The target was the chalcone isomerase domain-containing protein from Rhodoferax.

Target sequence: MHTACQTTDGTTLSSSSRITRRSVLAAPLLLLSGVPAQASNLATPFKAPALWPEVAANLPQASWSGSAQLRFFGMAIYQAQLWVGAGFRARDYGQFPLALSLTYQRRVSGQTLAERSLDEMQRQTTLNAAQQADWLSAMQTLFVDVAANDRLTGVHLPEQGARFFLNGRSLGEVADPVFSHRFFGIWLDTTTSHPDLRVALLAAAPA

Starting nanobody, numbered sequentially along the chain: DVQLQASGGGSVQAGGSLRLSCVASQNISSFLVMGWYRQVPGSQRERVALIFEDDIDYAGSVEGRFTISRDNAKNSIYLQMNNLKPEDSAVYYCRADTNNDYWGQGTQVTVSS

Predicted starting complex, target first:
């Protein structure tokens, strides 16, 4: 969301997203001369991507929710993928386990990741000076530079905090449930600066 | 609130050069993306050049002729425009994104045949 921003003529937000879809089905199976090859769903279903090892290990019974691409001014930055735990509801996202994987399409420094994340978290609520300092320091300690094709995964555990992984390897955790709620709120809170990403990431999740 | 002030436009003959400057009222080191757009009369604004970290993206029509650069100490980005052509005539705008999308005032570039 833009607050008090002044915009000159013809300005358009450059954020965009893409939802990857694949047809599934058909039928090796079937059979079954009397049964159509499409005995499962006849619609072209949304195909979930592969379940990453770090997501499988930290989010049992993970259900696919959606994917989106972050672009700034047309520059592709990352492809995001969201999995959610059982019973998930989007309006209460902070109360359920979930995992968000970002596959970067450009190099981004760990310092930029940390500073931008703090700025985005502050859109959701006012942070006091101690929270700002502690949360920035935690992210600066954990976040490393990412290159194109690196995968950075965060796992939200509502009563524990956030766990982070680079290409499946643990980077560590921030054992602060409030941090974790606000961190994943960057994408999932209704105040997000990228509402089109939020819609796409939550596409298969209940409201 | 961030303000962006663009300058350096003017009139030149085809084949000439100009250098545009955009000065921000605050540190630009926190800006994720900055860049230049242009608007030809009767058209929408089009991207000219963007800078994100050390990645640069140019519109195809200007690649090899224009160079974007950034000087954090002066809170500025620049657009060096070489081998200018009449079709480069436009109002040029600088743009920055942090938590909000900011635009500068335009500066007119006119290239004569």
């Amino acid at each position: 969301m833009h607050t008090a921003c002044q915009t000159t003529d013809g300005t358009t937000l450059s954020s965009s997203s893409r939802i990857t879809r694949r047809s599934v089905l058909a039928a090796p199976l079937l059979l079954l001369s009397g049964v159509p090859a499409q005995a499962s769903n006849l619609a072209t279903p949304f195909k979930a991507p592969a379940l990453w090892p770090e997501v499988a290990a930290n989010l049992p019974q993970a259900s696919w929710s959606g994917s989106a691409q972050l672009r700034f001014f047309g520059m592709a930055i990352y492809q995001a993928q969201l999995w959610v735990g059982a019973g998930f509801r989007a309006r209460d996202y902070g109360q359920f386990p979930l995992a968000l994987s970002l596959t970067y399409q450009r190099r981004v420094s760990g310092q930029t990741l940390a500073e931008r994340s703090l700025d985005e978290m502050q859109r959701q609520t006012t942070l006091n000076a101690a929270q700002q300092a502690d949360w920035l320091s935690a992210m600066q300690t954990l976040f490393v530079d990412v290159a194109a094709n690196d995968r950075l995964t965060g796992v939200h555990l509502p009563e524990q905090g956030a766990r982070f992984f680079l290409n499946g390897r643990s980077l560590g955790e921030v054992a602060d449930p409030v941090f974790s709620h606000r961190f994943f709120g960057i994408w999932l809170d209704t105040t997000t600066s990228h509402p089109d990403l939020r819609v796409a990431l939550l596409a298969a999740a209940p409201a | 609130d961030v303000q962006l002030q663009a300058s350096g436009g003017g009139s030149v003959q085809a084949g000439g050069s100009l250098r545009l400057s955009c000065v921000a009222s605050q540190n630009i080191s926190s800006f994720l993306v900055m860049g230049w757009y242009r608007q030809v009369p009767g058209s929408q604004r089009e991207r000219v050049a963007l800078i994100f970290e050390d990645d640069i993206d140019y519109a195809g029509s200007v690649e090899g002729r224009f160079t974007i650069s950034r000087d954090n100490a002066k809170n500025s980005i620049y657009l060096q425009m070489n081998n200018l052509k009449p079709e480069d005539s436009a109002v040029y705008y600088c743009r920055a994104d942090t938590n909000n999308d900011y635009w500068g005032q335009g500066t007119q570039v006119t290239v004569s045949s």

All structures and changes in binding described here were predicted by computation, and none was observed experimentally.

## Design 1: position 99

The mutation N99->H was best described as neutral for predicted binding. In CDR3, N99 had only grazed target M1, whereas histidine packed against and hydrogen-bonded to target E120 in a shifted pose. The new contact brought no clear benefit, and the starting nanobody remained the parent.

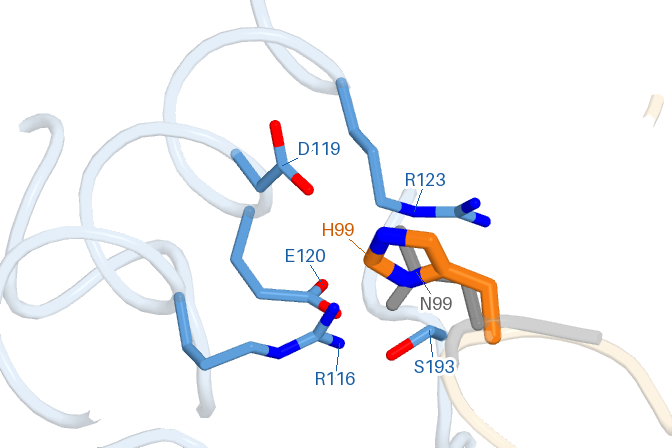
N99->H near target R116, D119 and E120, with the old binder laid onto the new pose (old side chain gray, new orange, target blue). Only one of the repeated predictions is pictured each time, with dashes for its possible hydrogen bonds; only those that persist from model to model count as bonds in the text.

## Design 2: positions 98 and 102

For T98->D with Y102->N, the predicted change in binding was negligible. The faint contact between T98 and target R116 disappeared, and position 102 had no stable contact before or after. Neither CDR3 side chain seemed to contribute much, and neither mutation was kept.

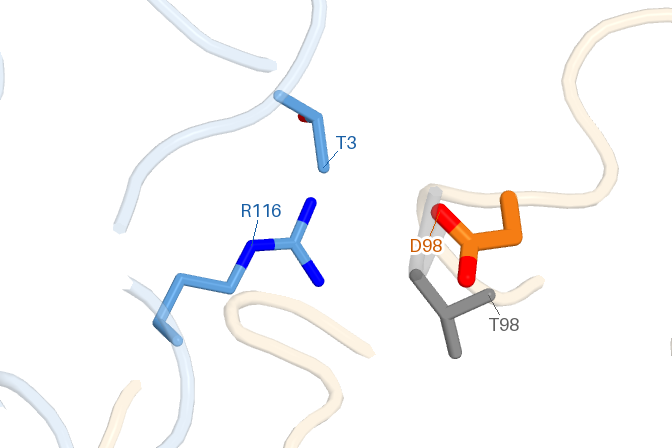
T98->D beside target T3 and R116.

## Design 3: positions 53 and 99

Taken together, E53->T and N99->A appeared to disfavor binding in the model and were discarded. In CDR2, E53 had packed on target V108 and hydrogen-bonded to S109 and T112. No reliable pose emerged. Since N99 had contributed little contact, the likelier cause was that threonine was too short to replace glutamate.

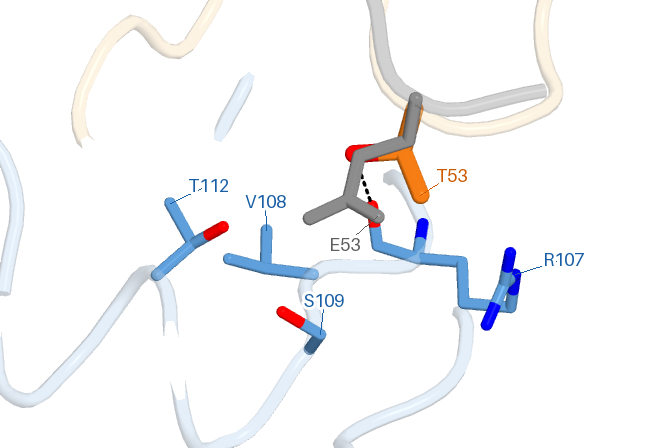
E53->T with target V108, S109 and T112.

## Design 4: positions 32 and 52

With L32->H and F52->L, predicted binding went down, and the parent stood. L32 in CDR1 had rested on target F72 and R116, and F52 in CDR2 on M75, I77, R106 and V108. The new pose was uncertain, but leucine may have covered this largely hydrophobic patch less well than a ring.

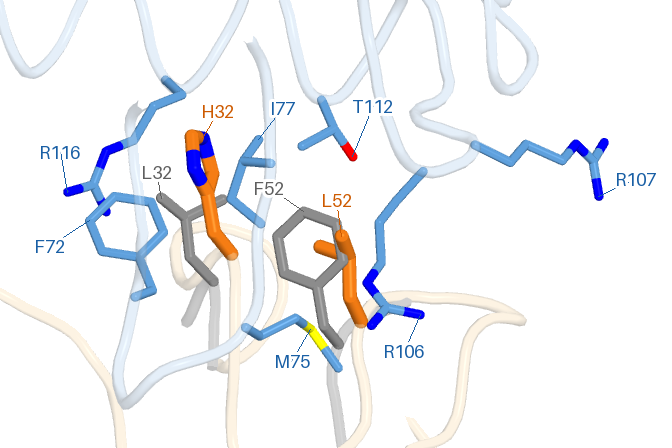
L32->H and F52->L among target F72, M75, I77 and R116.

## Design 5: positions 53 and 55

The pair E53->W and D55->Y greatly weakened predicted binding relative to the parent and was rejected. Aromatic rings replaced the CDR2 carboxylates that had hydrogen-bonded to target S109 and T112 and formed a salt bridge with R106. No dependable pose was found, plausibly because bulky, neutral side chains suited this polar, basic region poorly.

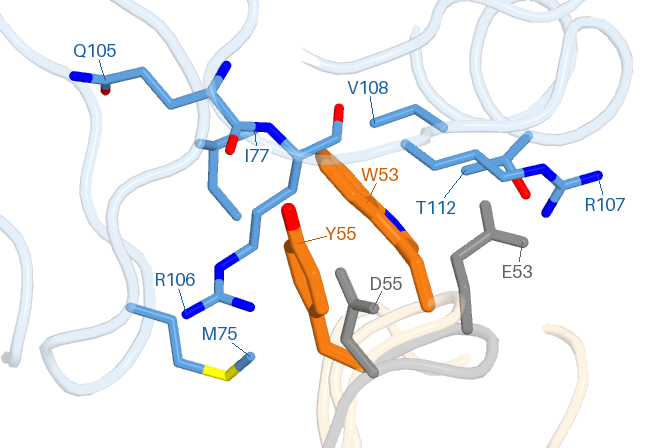
E53->W and D55->Y near target R106, R107 and T112, with the variant laid onto the earlier pose.

## Design 6: positions 52 and 55

The combination of F52->R and D55->S counted as a heavy loss for predicted binding and was dropped. It removed both the ring lying on target M75 and I77 and the acid paired with R106. The complex could not be modelled confidently, and an added positive charge near target R106 and R107 may have been repelled.

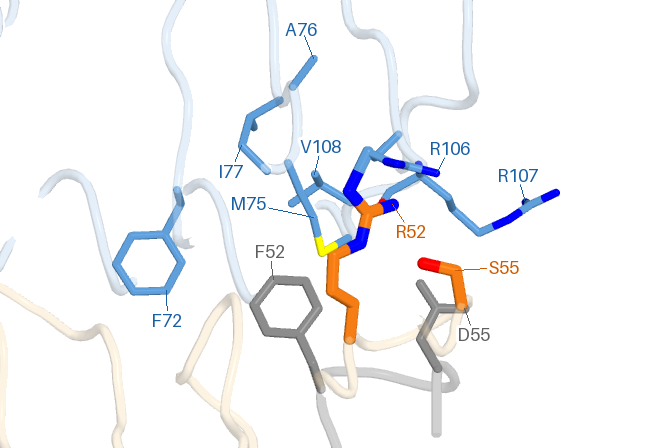
F52->R and D55->S near target M75, I77, R106 and R107.

## Design 7: positions 50 and 99

For L50->A with N99->K, the predicted change was an increase in binding, and this design became the parent. Alanine in CDR2 kept the leucine's packing on target F73 and M75, while K99 lay loosely near target R116, D119 and R123. As the pose shifted, framework Y37 packed on target F73 and framework R47 hydrogen-bonded to its backbone. The smaller residue may have let that loop settle closer, although neither mutation was tested alone.

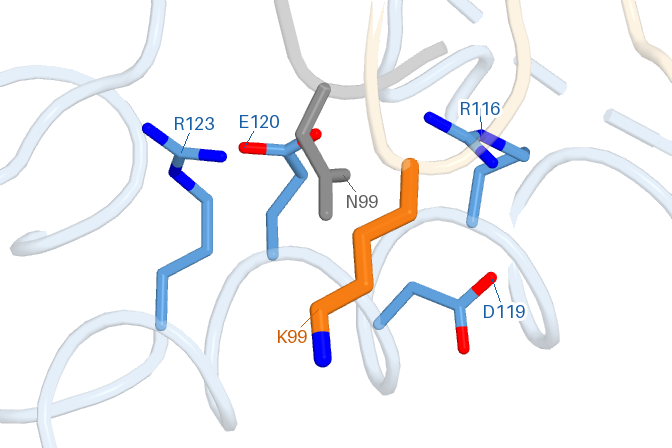
N99->K facing target R116, D119, E120 and R123.

## Design 8: position 101

Taken on its own, D101->L appeared to disfavor binding in the model and was not retained. Neither residue at this CDR3 position made a lasting target contact, but the pose moved and binder A50 lost its packing on target F73. The effect was presumably indirect.

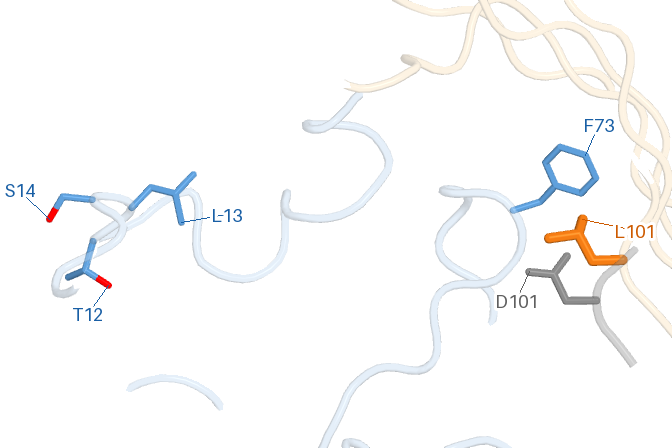
D101->L with target T12, L13, S14 and F73.

## Design 9: positions 34 and 53

With M34->W and E53->Y, predicted binding fell sharply, and both were abandoned. M34 in CDR1 had only brushed target F73, whereas E53 had hydrogen-bonded to target S109 and T112. No trustworthy pose remained. Losing the glutamate was again a plausible cause, though the bulky tryptophan might also have disturbed the nanobody's fold.

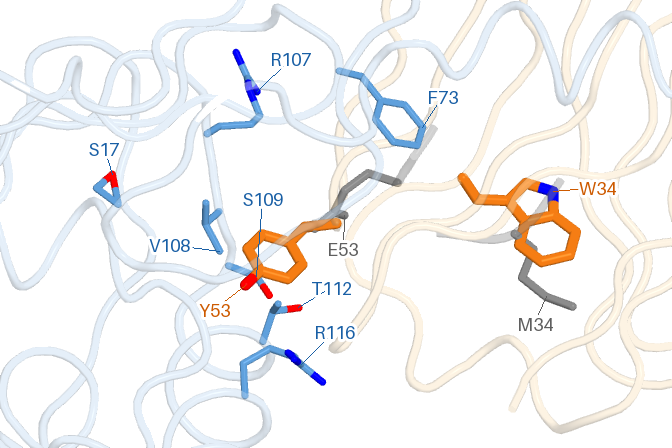
M34->W and E53->Y with target F73, S109 and T112.

## Design 10: positions 57 and 100

The mutations D57->Y and N100->H left predicted binding far weaker than in the parent, which was retained. D57 in CDR2 had packed on target M75 and formed a salt bridge with R106, while N100 in CDR3 had no consistent partner. The pose was unresolved, but the lost acid seemed the more probable cause.

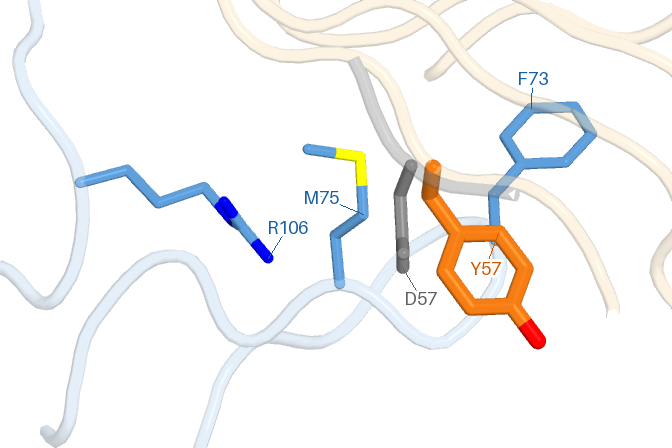
D57->Y near target F73, M75 and R106.

## Design 11: positions 95 and 98

The pair R95->G and T98->S amounted to a loss for predicted binding and was set aside. In CDR3, R95 had packed on target F73, which glycine scarcely reached. The backbone hydrogen bond from T98 to target R116 gave way to a glancing contact between serine and F72. Either loss could have loosened the loop's grip.

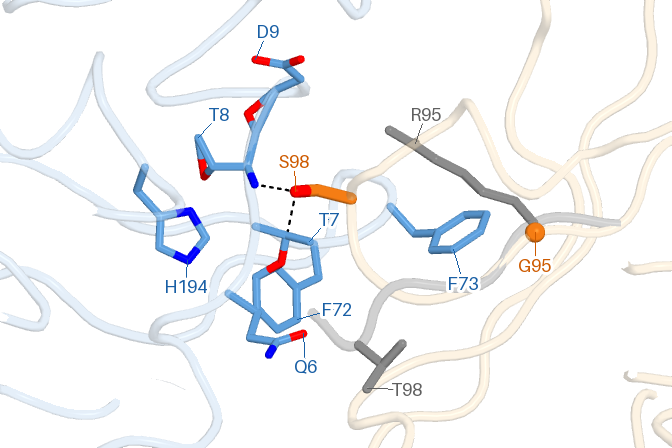
R95->G and T98->S near target F72 and F73, with the old binder laid onto the new pose.

## Design 12: position 33

For V33->A, the computed change in binding was an increase, and the mutation was carried into a new parent. Alanine packed on target F72 and F73 as valine had, but in a shifted pose. The unchanged partners did not explain the gain, though a smaller CDR1 side chain may have left the rings more room.

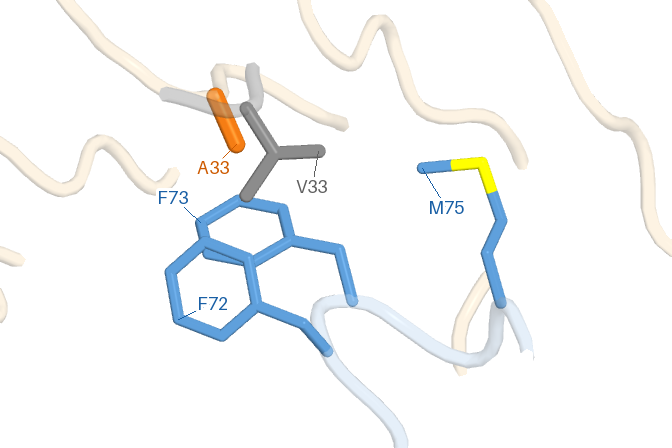
V33->A against target F72, F73 and M75.

## Design 13: positions 55 and 95

Considered jointly, D55->E and R95->K appeared to disfavor binding in the model and were not adopted. E55 kept the salt bridge to target R106 and added contacts with R107, and K95 still packed on target F73. Binder A50 gained contact with target M75, but T98 lost its backbone hydrogen bond to target R116 and K99 its packing on D119. Preserving the charges was apparently not enough to keep CDR3 against the target helix.

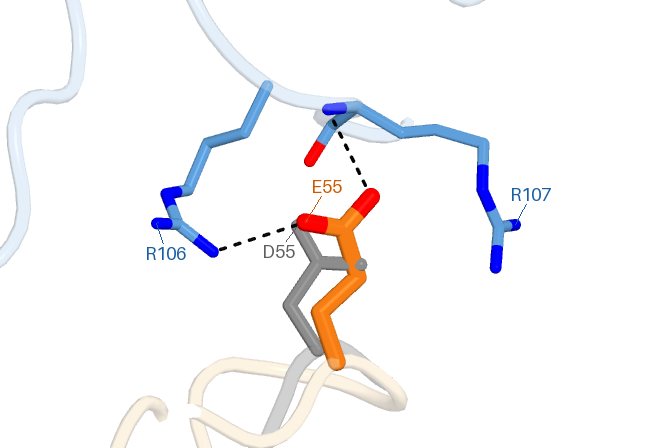
D55->E beside target R106 and R107, with the old binder laid onto the new pose.

## Design 14: positions 51 and 95

With I51->L and R95->I, predicted binding dropped steeply, leaving the parent in place. Position 51 in CDR2 stayed marginal to target M75, and isoleucine still packed on target F73. However, binder R47, T98 and K99 lost their contacts with target G74, R116 and D119, respectively. Arginine may have positioned the interface in a way that hydrophobic contact alone could not.

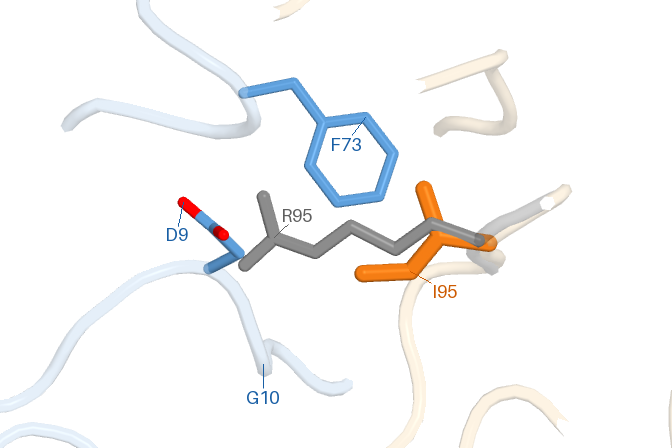
R95->I near target F73, with the old binder laid onto the new pose.

## Design 15: positions 52 and 55

The pair F52->Y and D55->E markedly weakened predicted binding relative to the parent and was discarded. Tyrosine kept the packing on target F72, M75 and I77 but lost V108, while glutamate formed salt bridges with both R106 and R107. The added hydroxyl or the longer acid may have displaced CDR2, although the contacts hardly accounted for so large a decline.

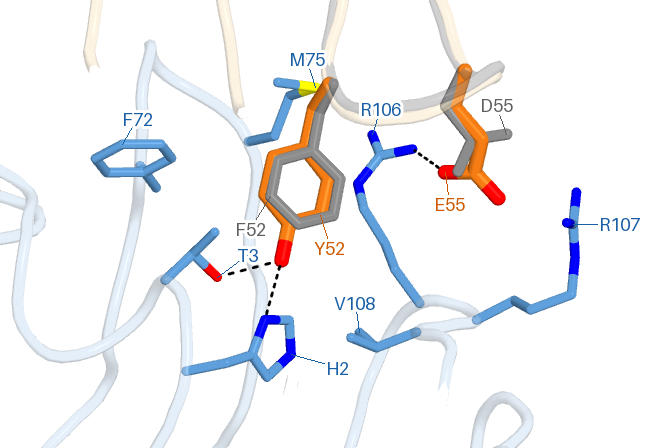
F52->Y and D55->E near target M75, R106, R107 and V108, with the old binder laid onto the new pose.

## Design 16: positions 32 and 33

The mutations L32->I and A33->P were, on balance, neutral for predicted binding and were not kept. Proline preserved the packing on target F72 and F73, but isoleucine left F72 and only skimmed R116. Binder F31 gained packing on target T112, E115 and R116, perhaps offsetting the contacts lost by binder R47, A50 and T98.

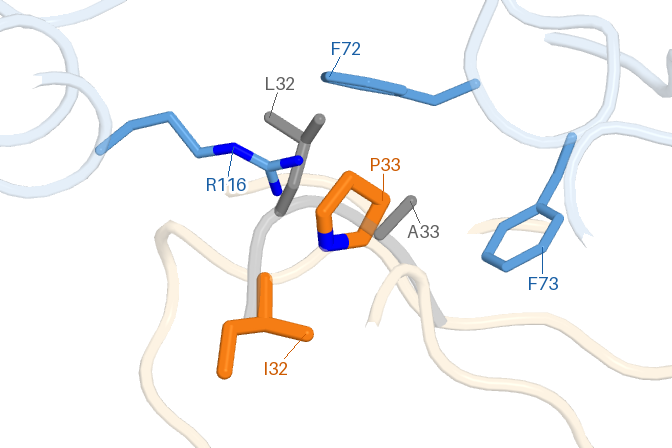
L32->I and A33->P by target F72, F73 and R116, with the old binder laid onto the new pose.

## Design 17: positions 34 and 97

For M34->L with D97->F, the predicted change was stronger binding, and the design became the parent. Leucine, like methionine, only grazed target F73. In CDR3, phenylalanine gave up the aspartate's salt bridge to target R116 but kept its packing on F72 and F73. Aromatic contact probably suited these rings better than a carboxylate, although a contribution from L34 could not be excluded.

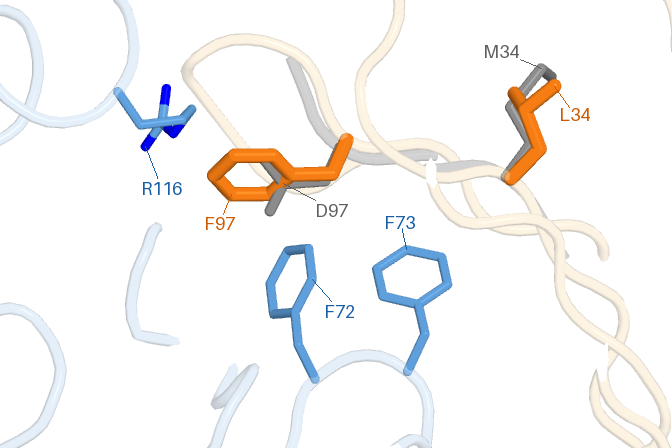
M34->L and D97->F with target F72, F73 and R116, the old binder laid onto the new pose.

## Design 18: position 32

Taken on its own, L32->Y appeared neutral for predicted binding, and leucine was retained. Tyrosine stayed on target R116 but exchanged F72 for packing on T112 and a hydrogen bond to E115, seemingly an even trade.

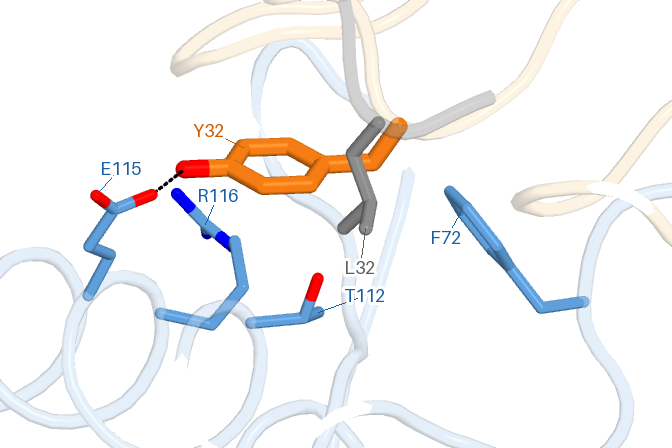
L32->Y among target F72, T112, E115 and R116.

## The resulting interface

Design 17 was the best overall, carrying V33->A, M34->L, L50->A, D97->F and N99->K. It was predicted to bind far better than the starting nanobody, with a confidently modelled interface.

Final sequence: DVQLQASGGGSVQAGGSLRLSCVASQNISSFLALGWYRQVPGSQRERVAAIFEDDIDYAGSVEGRFTISRDNAKNSIYLQMNNLKPEDSAVYYCRAFTKNDYWGQGTQVTVSS

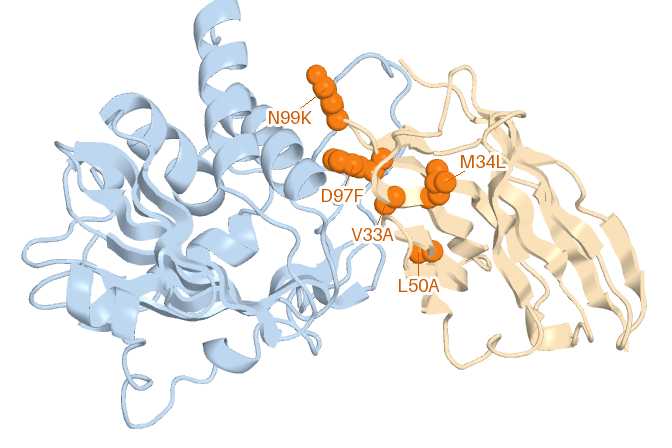
The final complex, with the target pale blue, the binder pale orange and side chains differing from the start as orange spheres.

The predictions favored a close fit around target F72, F73 and M75. On the binder, this meant small side chains at positions 33 and 50, phenylalanine at 52 and 97, and arginine at 95, with framework R47 hydrogen-bonding to the backbone of target F73. Only the benefit of A33 was shown in isolation. Around this core, binder E53 hydrogen-bonded to target S109 and T112, D55 paired with R106, D57 lay against M75, and K99 formed a salt bridge with D119. Binder position 32 accepted leucine or tyrosine.

The predictions disfavored aromatic replacements for the CDR2 acids at 53, 55 and 57, and every design that altered F52, E53, D55 or R95, even conservatively, although each of these carried a second mutation. Leucine at 101 was also unfavorable despite making no steady contact. Added polar contacts alone did not ensure better predicted binding, and the favored designs kept the acidic CDR2 intact while refining the packing around the target's phenylalanines.